Scientist: The site on this PIN-like domain-containing protein mixes greasy side chains with charged and polar ones across strands, loops and a helical stretch. How does a nanobody cover the greasy parts without leaving the charges unpaired?

The target sequence is: MEKETWCFIDFENLPSALEYAIGNNYARILVFLGSQQKINIDLTKLTKVEVIQIEGVGKNNLDFHLIYYLGKCQINAGNHVDFAVFSKDTGWDRLIKFIQKEGRTCQRITRTTGSLKKAVPKAKLVPKANLVPNANLPIDVQAILEKLNNMNKAQRPKRVDRLTNHLQSIIRSLETTKTANQIVDIFKQQGLISVDGDSKVTYTI

The starting nanobody is: QLQLVESGGGLVQAGGSMRLSCAASRNIIDYSMGWHRQAPGKQRELVAKILQWLPLYADSVKGRFTISRDNTKNTVYLQMNSLKVEDTAVYYCAALNILSGDPYWGQGTQVTVSS

Predicted structure:
Amino acid sequence: MEKETWCFIDFENLPSALEYAIGNNYARILVFLGSQQKINIDLTKLTKVEVIQIEGVGKNNLDFHLIYYLGKCQINAGNHVDFAVFSKDTGWDRLIKFIQKEGRTCQRITRTTGSLKKAVPKAKLVPKANLVPNANLPIDVQAILEKLNNMNKAQRPKRVDRLTNHLQSIIRSLETTKTANQIVDIFKQQGLISVDGDSKVTYTI
Amino acid sequence: QLQLVESGGGLVQAGGSMRLSCAASRNIIDYSMGWHRQAPGKQRELVAKILQWLPLYADSVKGRFTISRDNTKNTVYLQMNSLKVEDTAVYYCAALNILSGDPYWGQGTQVTVSS
């Protein structure tokens, strides 16, 4: 499975990290924003960016909330996910070592120069979801297809039984009434996959 | 499993107003909630989203549309004012589990703005 990195940005501490992260290849960007801060970049076309605005003021208030979210994400993120924490605060380093001992790749990043690029028109930052080949698919099926397309192509299930099991896992995380077998049938009907007489799956996507 | 059900769409005259609702089947506190739209022949685009209380809007709707959420009712709203013909689209409620990165979508509701 292809590795992906989620970054967690302490915007009070390292505000330049946001433009840096947008210009680099992060799968998700979670920006932690104090109650009085404002982001000057149009984020509505950057679907990988989520803004978490923290109420209240106080010493380390943003840090404490960021740690809370990081812990929840540690439990919920897949094993293929690496974490990057954008902060100048070396106080993170002991926690990061603890997370690493739990088996999650995690690092603190303080340098936001040398790779910064302006946000470009959406062609460079458009998620793979905008490349779904059939807009006539039901929305729940499109969401399933998006999850499948996020896999490394070499790691895609090559047999129908493995594909069905993988789809069952995806369906558990999504709102659909369709079964995994129904999804396979839809994919075949729409020409997104084909299955031969030996149950081998070929992807056209 | 998070299910999302949209309501409130229909036909409206240009310059008019309309309110869309999205009812979620469970607690939405750790979800980024949003509205997307897809006009015929166009790609789906983000209209507005809200994680807790901070809304973000596409430039094309800023000042005219308002997203809000009521976590006690597991419901998200889109108030659309000063509607234009180019706002005509199927509007989809979307949720993103911020902790797992998993997306969820509603079935969509048609909004038609006539001149």

Colleague: The structures, and the verdicts on binding drawn from their interfaces, are all computed rather than measured. Numbering runs sequentially along each chain, with no antibody scheme.

The binder's Lys49 forms a salt bridge with target Glu50, which also has a hydrogen bond from binder Ser32, while binder Asp30 pairs with target Lys72. CDR2 lays nonpolar side chains along the target's strands and loops, and CDR3 reaches target Arg28, Glu50, Lys72 and Asn76.

Scientist: What happens on swapping the binder's serine 100 to tryptophan, in CDR3?

Colleague: The candidate scores far below the parent sequence, meaning the best design so far. Ser100 rests against the target's helical Asn76, but with tryptophan the binder cannot be placed reliably. The rigid indole may be hard to accommodate.

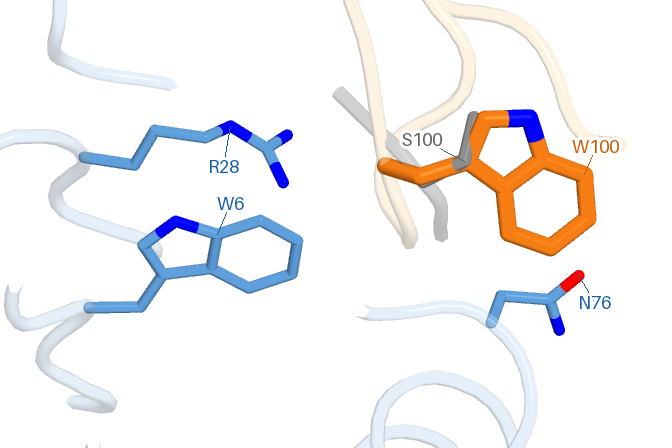
Serine 100 to tryptophan, overlaid on the parent's pose, with the old side chain gray, the new one orange, and target Trp6, Arg28 and Asn76 blue. Each close-up shows one of several predicted models, with close polar atoms joined by dashes; only those that persist from model to model count as bonds in the text.

Scientist: And next door, glycine 101 to histidine?

Colleague: The predicted effect is strongly negative. Gly101 only grazes target Trp6 and Arg28, and the histidine version has no dependable docking arrangement. The loop may need glycine's small size or backbone freedom.

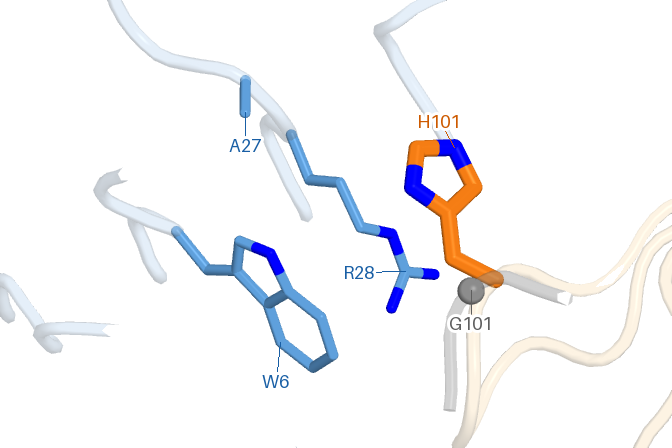
Glycine 101 to histidine, beside target Trp6, Ala27 and Arg28.

Scientist: What about serine 100 to arginine?

Colleague: It scores about level with the parent sequence, so serine stays. The binder shifts, and arginine lies against target Asn76 as serine does. A long, flexible side chain is tolerated, so size alone cannot explain the tryptophan result.

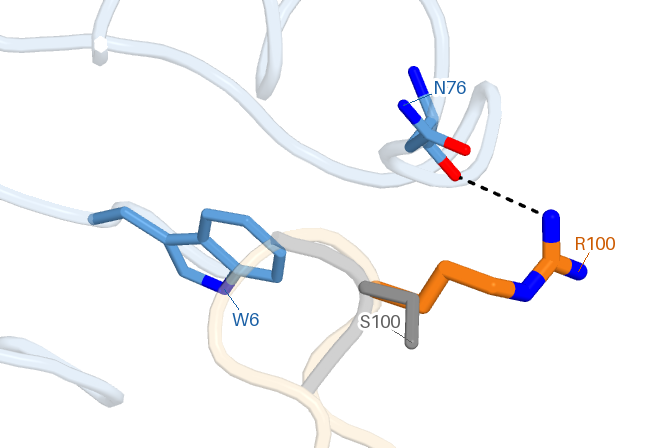
Serine 100 to arginine, with target Trp6 and Asn76.

Scientist: Further along CDR3, how does tyrosine 104 to tryptophan fare?

Colleague: The predicted effect is neutral, and the swap is not kept. Although the binder moves, neither aromatic ring holds a consistent contact with the target.

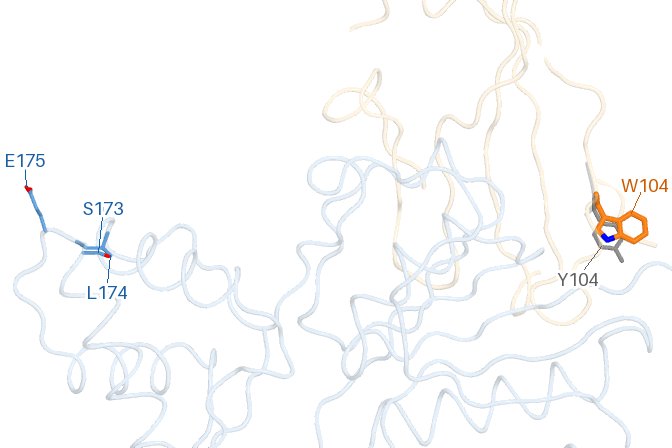
Tyrosine 104 to tryptophan, with target Ser173, Leu174 and Glu175.

Scientist: Suppose we change asparagine 97 to glutamate, in the same loop.

Colleague: That candidate is predicted to bind worse. Either residue merely brushes target Arg28, so the new acid gains no salt bridge. Meanwhile the binder repositions and its Asp30 loses the salt bridge to target Lys72, which plausibly accounts for the decline.

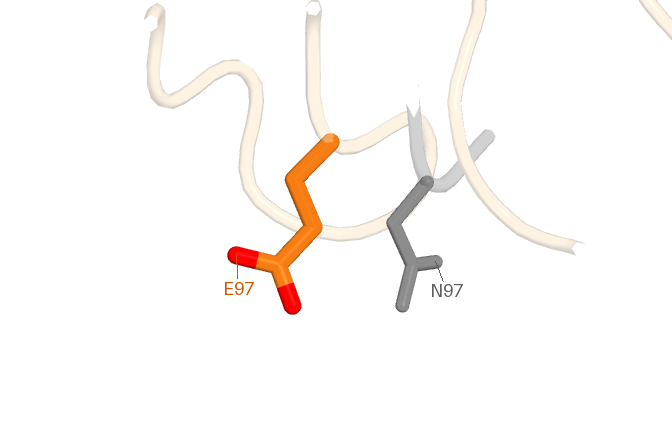
Asparagine 97 to glutamate, with no target residue near enough to draw.

Scientist: What does serine 100 to glycine do?

Colleague: It underperforms badly in silico. Serine's contact with target Asn76 gives way to a complex whose arrangement is uncertain. Removing the side chain may cost that contact and loosen the loop.

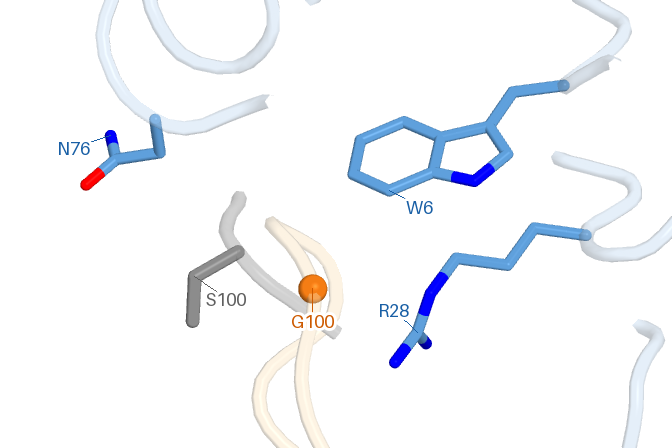
Serine 100 to glycine, near target Trp6, Arg28 and Asn76.

Scientist: In CDR2, what comes of lysine 49 to leucine?

Colleague: It is predicted to bind far worse. Lys49 both pairs with target Glu50 and donates a hydrogen bond to the backbone of target Val49. Leucine can do neither, and no trustworthy placement emerges, suggesting that the lysine anchors the binder to this strand.

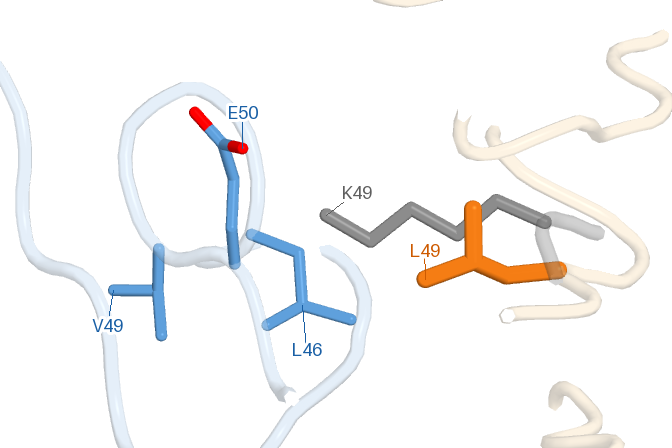
Lysine 49 to leucine, with target Leu46, Val49 and Glu50.

Scientist: And leucine 99 to phenylalanine, in CDR3?

Colleague: This candidate scores above the parent sequence and replaces it. Leucine lies against target Lys72 and Asn76. As the binder adjusts, phenylalanine keeps both and adds target Tyr69 and Cys73. Its broad, flat ring probably covers the helical surface more fully.

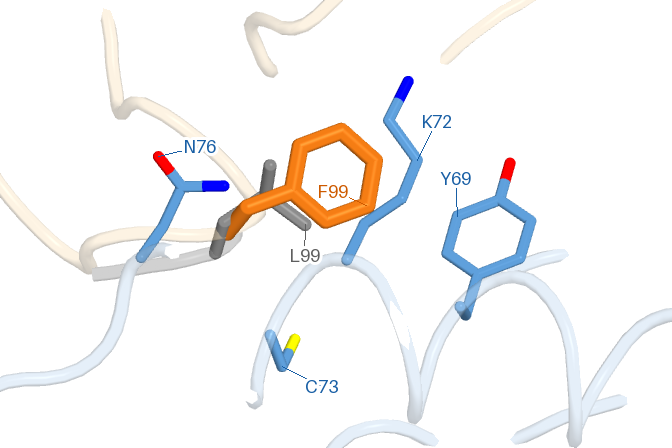
Leucine 99 to phenylalanine, with target Tyr69, Lys72, Cys73 and Asn76.

Scientist: With Phe99 in place, what about serine 100 to leucine?

Colleague: The predicted effect is sharply negative. In this parent, serine only skims target Trp6, Arg28 and Asn76, whereas leucine settles against Asn76 and the binder shifts. That closer contact doesn't explain the loss. Perhaps a hydrocarbon side chain suits this spot less than polar serine or arginine does.

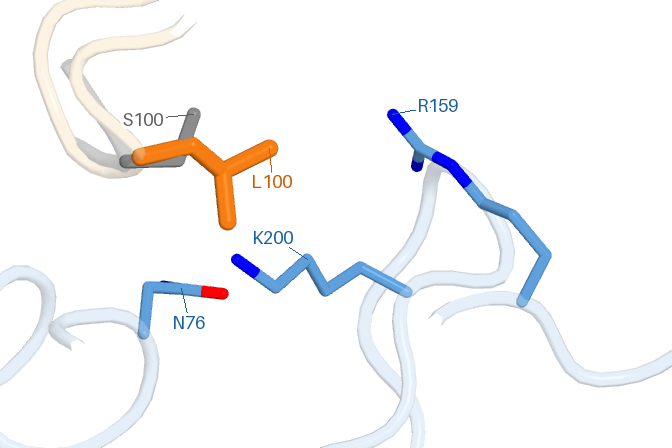
Serine 100 to leucine, with the parent overlaid on the new pose, and target Asn76, Arg159 and Lys200.

Scientist: Back in CDR2, how does leucine 56 to histidine compare?

Colleague: It outperforms the parent sequence in silico and is carried forward with Phe99. Leucine touches target Leu43 and Val51, while histidine, in a shifted pose, retains only Leu43. A more polar ring might suit the surroundings, but the contacts leave the gain unexplained.

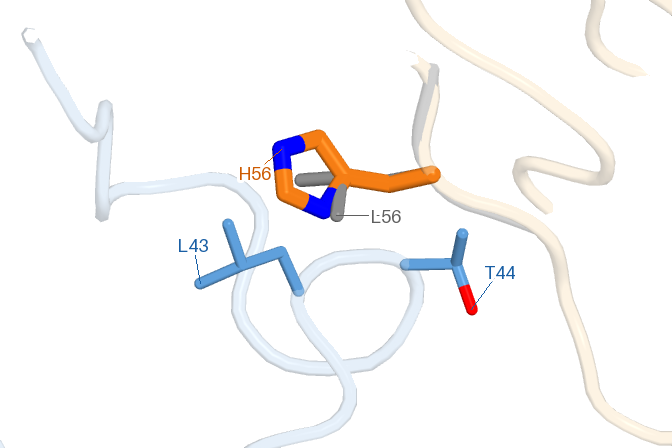
Leucine 56 to histidine, with the parent overlaid on the new pose, and target Leu43 and Thr44.

Scientist: What follows from glutamine 52 to lysine, also in CDR2?

Colleague: Predicted binding is essentially unchanged, so glutamine remains. It lightly touches target Ile52, Gln53 and Tyr69, and lysine just grazes Tyr69. The added charge finds no acidic partner.

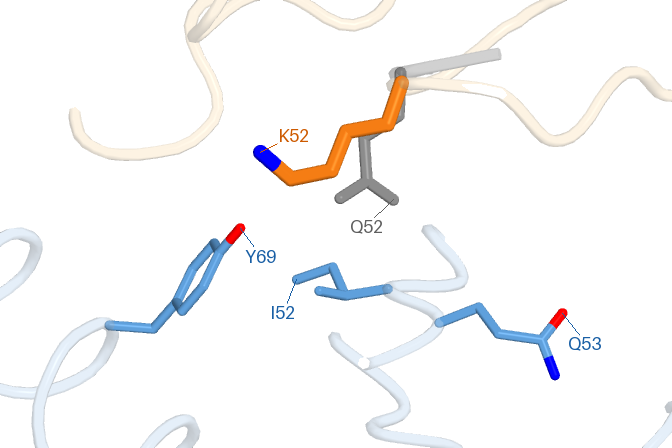
Glutamine 52 to lysine, near target Ile52, Gln53 and Tyr69.

Scientist: And its neighbor, leucine 51 to tyrosine?

Colleague: The predicted effect is positive, and Tyr51 joins His56 and Phe99 in the parent sequence. Leucine sits against target Ile52. Tyrosine preserves that contact and also reaches target Tyr69, both leaning on it and forming a hydrogen bond. A ring tipped with a hydroxyl seems well suited to spanning strand and helix here.

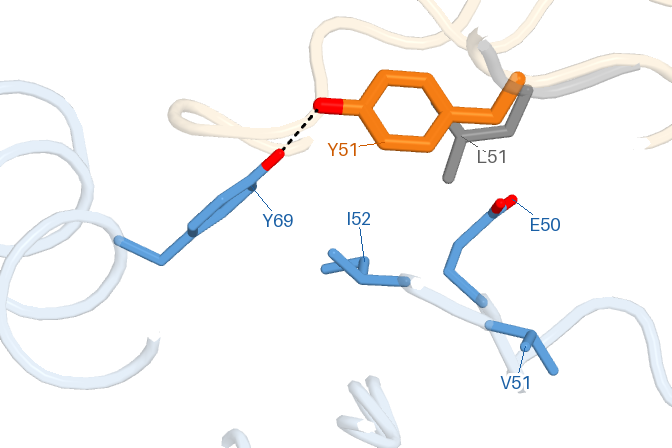
Leucine 51 to tyrosine, with target Glu50, Val51, Ile52 and Tyr69.

Scientist: How about alanine 58 to lysine, further along CDR2?

Colleague: It scores on a par with the parent sequence and is not adopted. Both residues meet Thr44 in a target loop, and lysine's extra length and charge add no new interaction.

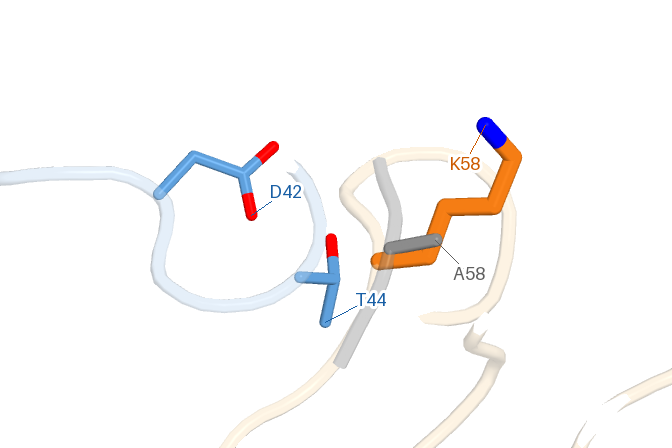
Alanine 58 to lysine, with target Asp42 and Thr44.

Scientist: Beside it, what does tyrosine 57 to aspartate do?

Colleague: It makes no appreciable difference in silico, and tyrosine stays. Each has only glancing contact with target Asp42 and Thr44, which may be why such a large chemical change matters so little.

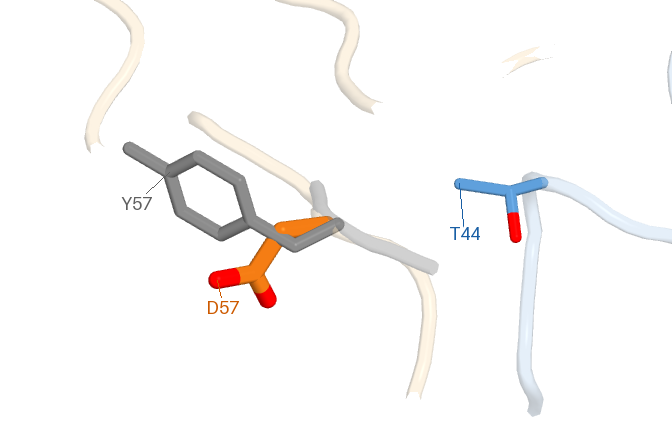
Tyrosine 57 to aspartate, near target Thr44.

Scientist: What happens with serine 100 to glycine in the current parent?

Colleague: Again it scores far below the parent sequence. Serine nestles against target Asn76, whereas glycine makes only faint contact with Trp6, Arg28 and Asn76. Seeing this in two backgrounds strengthens the inference that a side chain here supports the contact or the loop's shape.

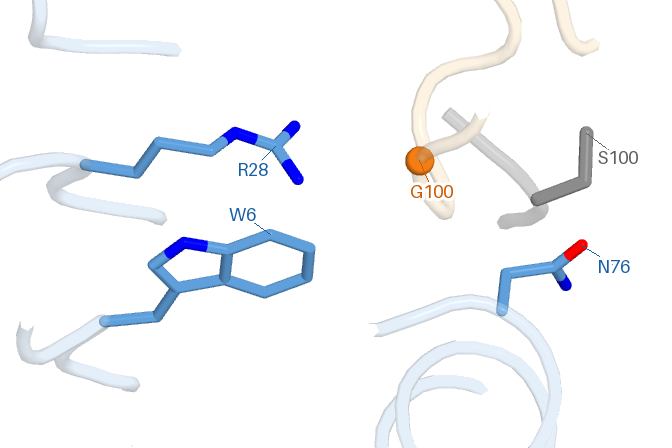
Serine 100 to glycine, with the parent overlaid on the new pose, and target Trp6, Arg28 and Asn76.

Scientist: And proline 55 to alanine, in CDR2?

Colleague: It is predicted to bind about as well, so proline is retained. Neither residue engages the target steadily. Binder Trp53 loses its contact with target Glu55, apparently at little cost.

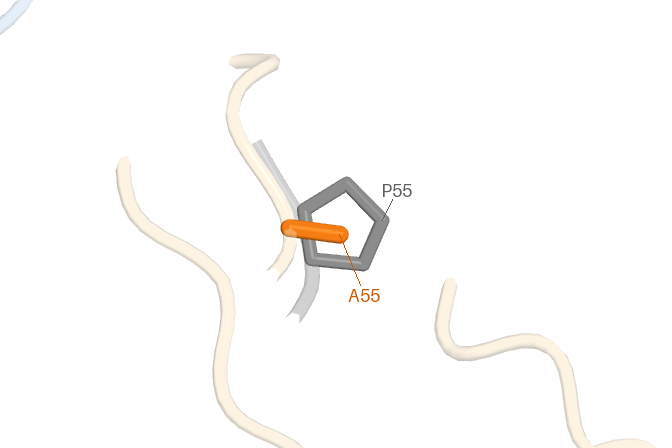
Proline 55 to alanine, with no target residue near enough to draw.

Scientist: Which candidate ranks highest overall?

Colleague: The one combining leucine 99 to phenylalanine, leucine 56 to histidine and leucine 51 to tyrosine. It is predicted to bind far better than the start, with a confidently modelled interface.

Its sequence is: QLQLVESGGGLVQAGGSMRLSCAASRNIIDYSMGWHRQAPGKQRELVAKIYQWLPHYADSVKGRFTISRDNTKNTVYLQMNSLKVEDTAVYYCAALNIFSGDPYWGQGTQVTVSS

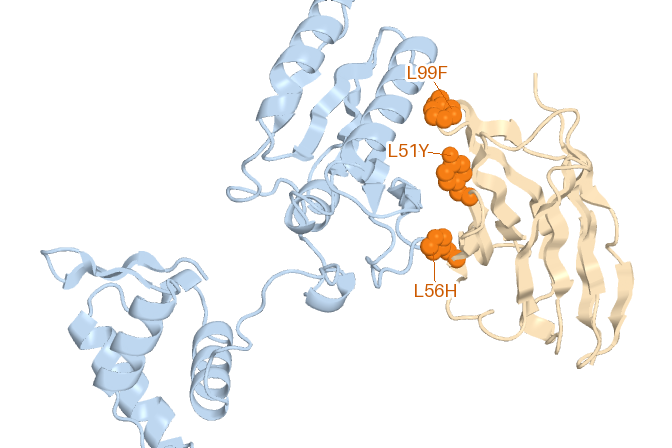
The whole final complex, with the target pale blue, the binder pale orange, and side chains that differ from the start as orange spheres.

Scientist: So what does this target want from a binder?

Colleague: The predictions favor a polar anchor flanked by aromatic rings. On the binder, that means Lys49 for target Glu50 and the Val49 backbone, Phe99 across the helical surface, and Tyr51 linking target Ile52 and Tyr69. They also prefer histidine to leucine at binder position 56, for unclear reasons.

The binder's Asp30 salt bridge to target Lys72 looks worth preserving, as do the contacts of binder Ser32, Leu96 and Ile98 around target Glu50, though no swap tests those positions directly. The swaps at binder positions 52, 55, 57, 58 and 104 change little.

The predictions argue against trading the binder's Lys49 for leucine, or placing glutamate at 97 or histidine at 101. At position 100 they favor keeping serine, tolerate arginine, and strongly disfavor glycine, leucine and tryptophan.